Q: The target is a DUF2922 family protein from Bacillota: MKVLELKFDTEIGKIVTISISDPKPNLTPDQIKTAMTAIIDSDVFHKEGYKFTAINQARIVARDVTEFDLMS

The starting nanobody, numbered sequentially along its chain, is: QVQLVETGGGLVQPGGSLRLSCTASGFTFSFYTTNWVRQAPGKGLEWLSGIFGPLDTTYYADSVKGRFTISRDNAKNTLYLQMNSLQPDDTAVYFCAKHRDIYRISRGSLDDLGYWGQGTQVTVSS

Folding the sequences together gives this model.
Amino acid sequence: MKVLELKFDTEIGKIVTISISDPKPNLTPDQIKTAMTAIIDSDVFHKEGYKFTAINQARIVARDVTEFDLMS
Amino acid sequence: QVQLVETGGGLVQPGGSLRLSCTASGFTFSFYTTNWVRQAPGKGLEWLSGIFGPLDTTYYADSVKGRFTISRDNAKNTLYLQMNSLQPDDTAVYFCAKHRDIYRISRGSLDDLGYWGQGTQVTVSS
């Protein structure tokens, strides 16, 4: 399972993350940058009263799990 | 004040198609995740589809994948559900719903839905 993390700087110095599960496989860096810039410019996502001020980071996080059968 | 109003329901024969509309107001529609959910007679709520606006990321329940298509028109603040190949089991009240917050975007969580429309009836019958 993959998660796209969109990380934003805020006016108070906290980093805020929007997490999107199972992102489209063909997202380009330009599409991500455009979406994040629109989010900042809209000022719609200033939850808890502080503005997003800049793109911090965008990354895809993938987790692989191997479970060992210890109860057989 | 958040409002969601569904339209486009009706009676359709098996194999037929309908397009549902949900007109939204009271929030910045293009930036929130909006969803379709249905409730068949005597059954619980079933999440069907959602769209995360900023990236146009769409999610579908397996039960409707390939038959239903979610879309939107941001200029009209309207969410759509195109339903094809309808069968009697698709008979339900269909609801439009908005996520309570924006920070976790995934498929299939009714718990994240904070605002609901009143629903529109879809009946699939011969």

A: All structures and binding effects here are computed predictions, not measurements.

Q: What happens with Y59M and Y103H in the binder?

A: Y59, in CDR2, rests against target S21 and hydrogen-bonds to its backbone. Y103, in CDR3, touches target V16 and pairs backbones with S19. Predicted binding is reduced, and no reliable pose emerges to show which substitution is responsible.

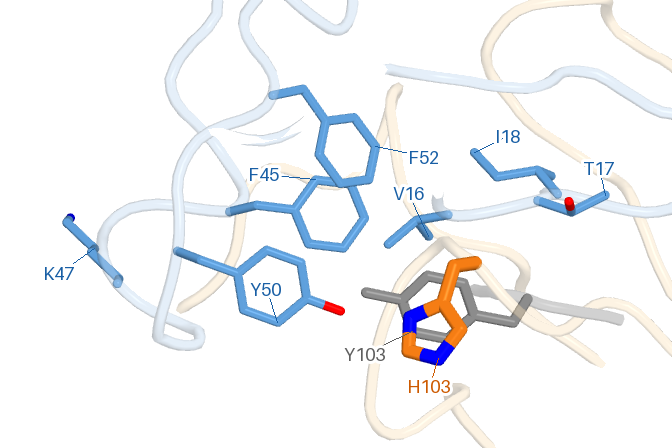
Y103H near target V16 and F45, with the old side chain gray, the new one orange and target residues blue. Dashes in these pictures mark polar contacts in a single prediction; only those that persist from model to model count as bonds in the text.

Q: And Y103W alone?

A: Replacing the tyrosine beside target V16 reduces predicted binding. The complex cannot be modelled confidently, but tryptophan may be too bulky here.

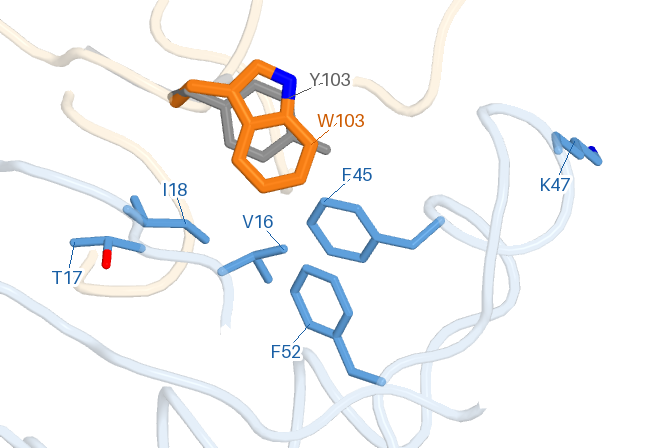
Y103W beside target V16, I18 and F45.

Q: What about F31Y with D101T?

A: F31, in CDR1, lies against target A38, I39, S42 and V44, while binder D101 has no lasting contact. Predicted binding is reduced, leaving the pose uncertain. The mostly nonpolar patch may disfavor an added hydroxyl, or D101 may support CDR3's shape.

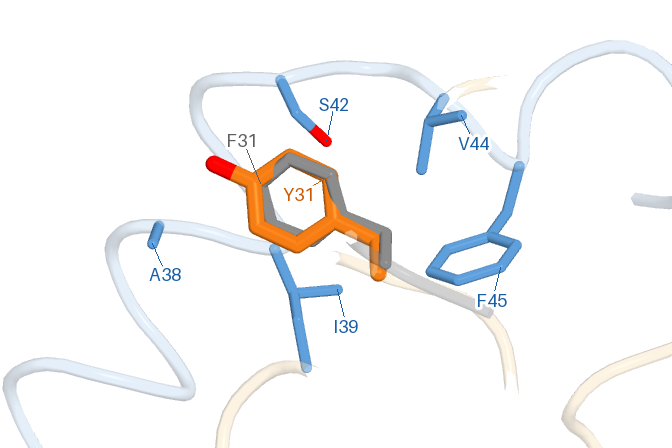
F31Y among target A38, I39, S42 and V44.

Q: How do F52N and Y103R fare?

A: Binder F52, in CDR2, touches target I20, and Y103 meets target V16 and S19. The pair reduces predicted binding and yields no dependable pose. Polar replacements plausibly suit these hydrophobic neighbors poorly.

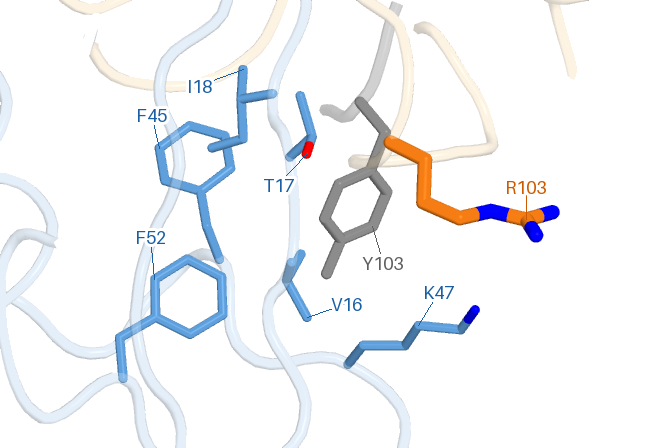
Y103R near target V16, F45 and K47.

Q: What does F52W do?

A: It replaces the phenylalanine on target I20, and predicted binding is greatly improved, making this the running best. W52 reaches target I18, I20 and I39, so the larger ring probably fills hydrophobic space between strand and helix. Binder T57 gains contact with target I20, and I105 with target S19, although the L55 and D56 backbones lose hydrogen bonds to target K24.

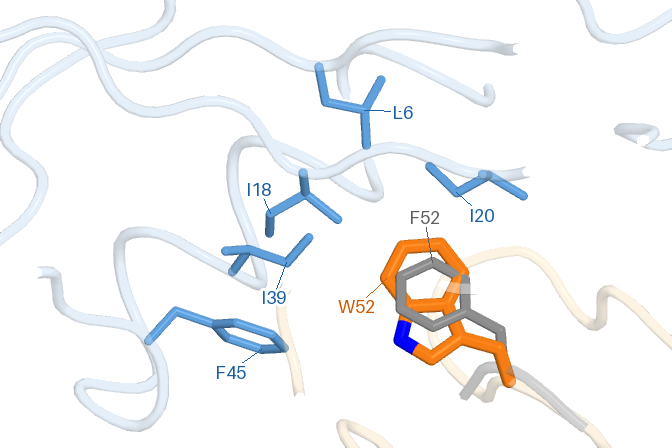
F52W among target I18, I20 and I39.

Q: With W52 in place, what about Y59T?

A: This removes the tyrosine bonded to target S21's backbone. Predicted binding is greatly reduced, with no trustworthy pose. Threonine is probably too short to put its hydroxyl in the same place.

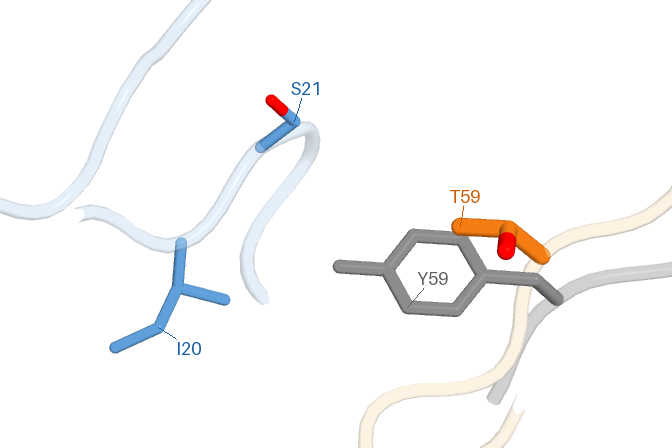
Y59T beside target I20 and S21.

Q: And T57N with Y103P?

A: T57 touches target I20, while Y103 contacts target V16 and bonds to the backbones of S19 and H46. There is a large reduction in predicted binding. N57 adds contact with target P23 and hydrogen bonds to the D22 and K24 backbones, but P103 only grazes target I18 and S19. Proline lacks an amide hydrogen, and the lost backbone pairing probably outweighs those gains.

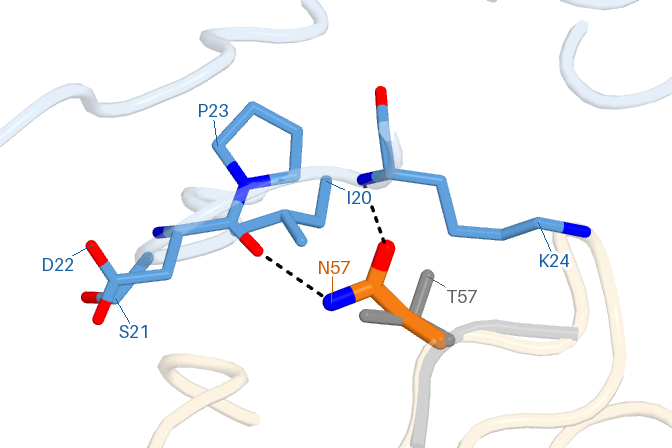
T57N near target I20, D22, P23 and K24.

Q: What comes of L55D and T57Y?

A: L55 sits against target L27 and A35, and T57 against target I20. Predicted binding is sharply reduced, and the binder's placement is unresolved. A charge against nonpolar residues is a likely cost, though tyrosine may also crowd the interface.

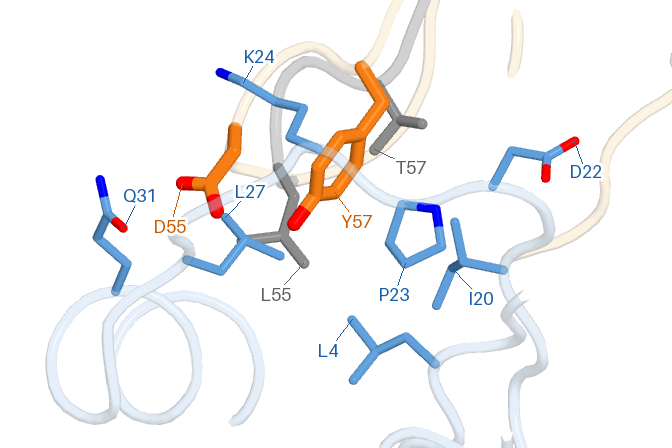
L55D and T57Y laid onto the earlier design's pose, near target I20, K24 and L27.

Q: How about D56E with Y59T?

A: D56 only brushes target K24, whereas Y59 bonds to target S21. This variant greatly reduces predicted binding and has no reliable pose. Y59T does that alone, so the effect of D56E is unclear.

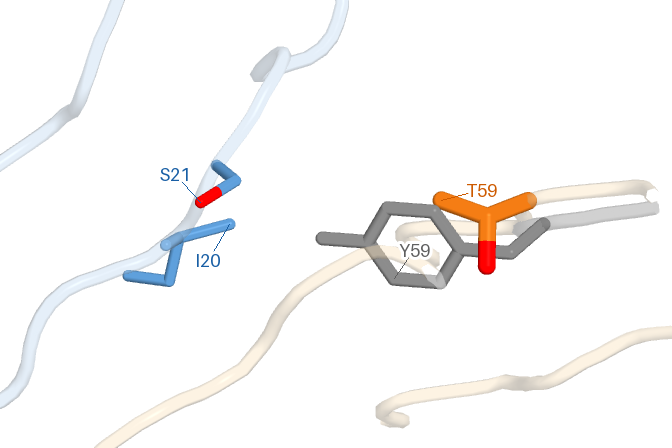
Y59T next to target I20 and S21.

Q: What about F31M and Y103L?

A: F31 covers target A38, I39, S42, V44 and F45, and Y103 engages target V16, S19 and H46. Predicted binding is improved, and both substitutions carry forward. M31 keeps all those contacts but F45. L103 keeps target V16 and the S19 backbone bond, loses H46 and gains F45. Leucine may fit this nonpolar patch better, but neither substitution can be credited alone.

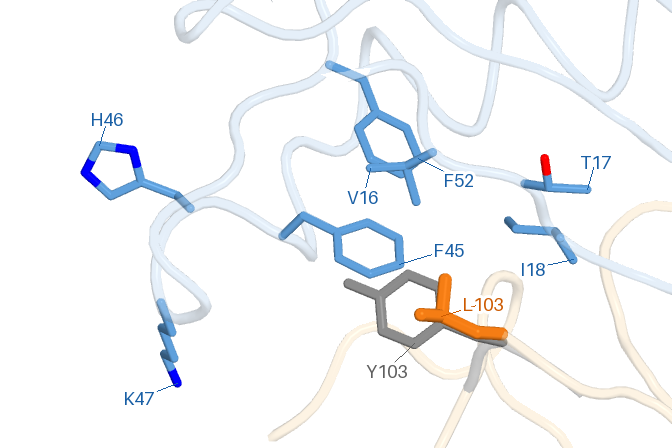
Y103L near target V16, F45 and H46.

Q: And M31V with P54Y?

A: M31 touches target A38, I39, S42 and V44, and P54 touches target I39. Together the substitutions improve predicted binding, giving a new running best. V31 contacts target V44 and F45, and Y54 stays on I39. Binder D56 gains a salt bridge to target K24, and Y32 moves from target V44 to E48, while W52 loses target I39 and T57 loses target I20. The benefit may come from the binder settling differently as a whole.

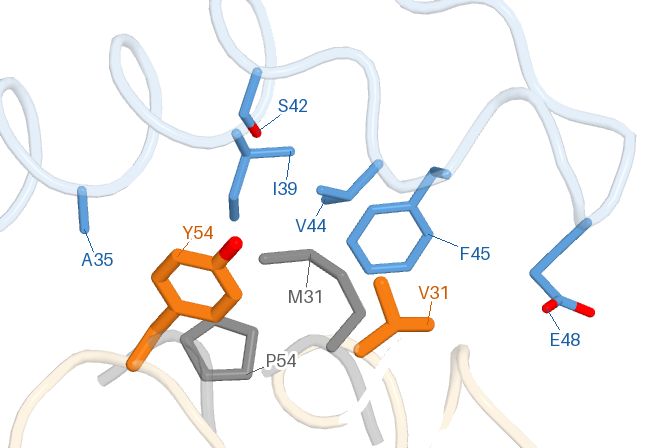
M31V and P54Y, with the old binder laid onto the new pose, near target I39, V44 and F45.

Q: What do L103V and R104L do?

A: L103 now touches target V16 and Y50 and pairs with S19, which binder R104 only skims. Predicted binding is reduced. V103 keeps the backbone bond but contacts target I18 and K47 instead, and binder Y32 and I102 lose target E48. Valine may lack leucine's reach, although R104L could contribute.

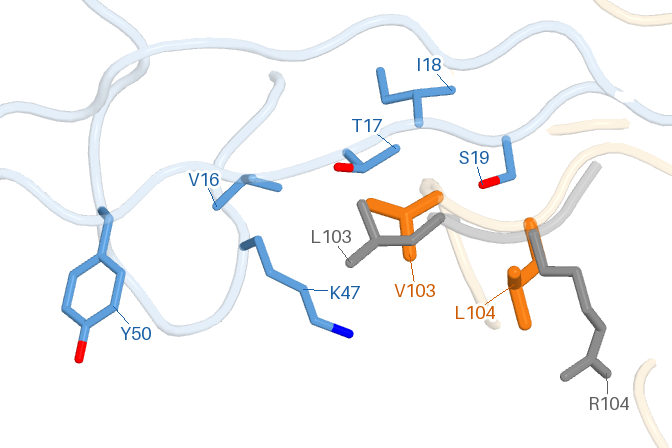
L103V and R104L near target V16, S19 and Y50.

Q: How does I105M fare?

A: I105 pairs backbones with target S19 and S21 and leans on I20. With methionine, predicted binding is reduced. The same contacts persist, so they do not explain the result.

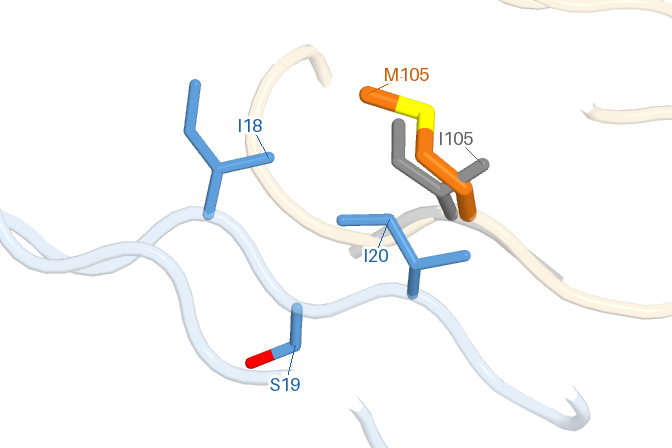
I105M beside target I18, S19 and I20.

Q: And I105P with S106L?

A: I105 bonds to target S19 and S21, while binder S106 hardly reaches S21. The result is reduced predicted binding. P105 touches target I18 and I20 and keeps the S21 bond but loses the one to S19, probably because proline cannot donate it. L106 stays peripheral.

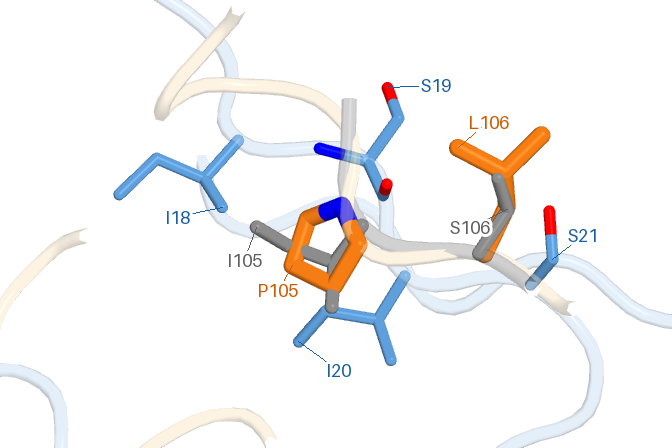
I105P and S106L along target I18 through S21.

Q: What about L55I with I105T?

A: L55 contacts target L27 and A35, and I105 lies along target S19 to S21. Predicted binding is greatly reduced. I55 loses target A35, while T105 retains isoleucine's contacts. Altered branching at 55 and a polar group beside target I20 may both contribute.

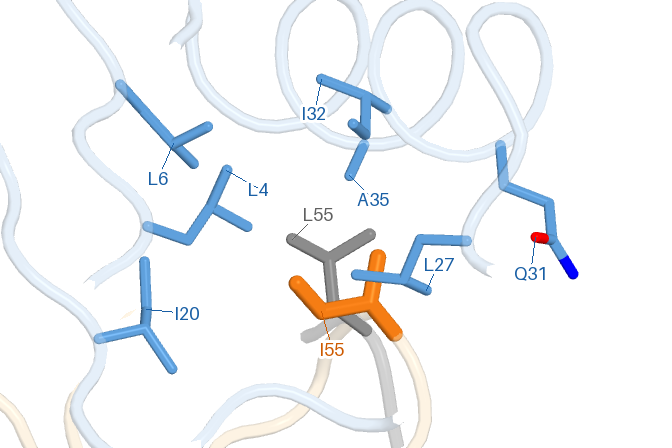
L55I near target L27, I32 and A35.

Q: What does Y32T do?

A: Y32 rests on target E48 and hydrogen-bonds to it. Predicted binding is essentially unchanged, so the running best keeps tyrosine. T32 makes no persistent contact, but binder T28 shifts from target V44 to E48, L103 gains target F45 and I105 gains packing against target S19, which may compensate.

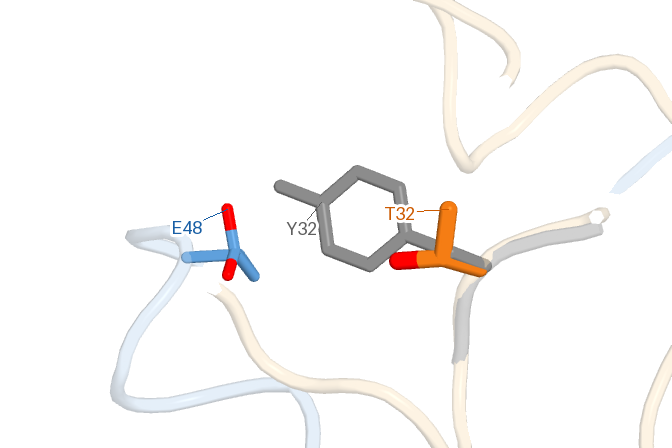
Y32T beside target E48.

Q: Which design is best overall?

A: The one carrying F31V, F52W, P54Y and Y103L, with a confidently modelled interface and greatly improved predicted binding over the start: QVQLVETGGGLVQPGGSLRLSCTASGFTFSVYTTNWVRQAPGKGLEWLSGIWGYLDTTYYADSVKGRFTISRDNAKNTLYLQMNSLQPDDTAVYFCAKHRDILRISRGSLDDLGYWGQGTQVTVSS

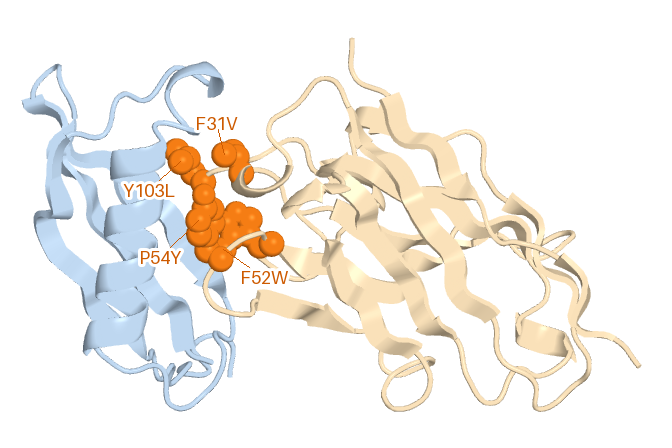
The final complex, with the target pale blue, the binder pale orange and side chains differing from the start as orange spheres.

Q: What does this target want from a binder?

A: The predictions favor hydrophobic packing around backbone pairing. Tryptophan at binder position 52, against target I18 and I20, has the clearest support. Leucine at 103 and isoleucine at 105 pair with target S19 and S21 while covering V16, Y50 and I20, and tyrosine at 59 reaches the S21 backbone.

Combined substitutions give less direct support for leucine at 55 against target L27 and A35, and for valine at 31 with tyrosine at 54 over target V44, F45 and I39. Binder D56 adds a modelled salt bridge to target K24, and position 32 tolerates threonine.

The predictions disfavor shortening 59 to threonine, tryptophan at 103 and methionine at 105. They also go against variants with proline at 103 or 105, or with polar or charged side chains at 52, 55 or 105.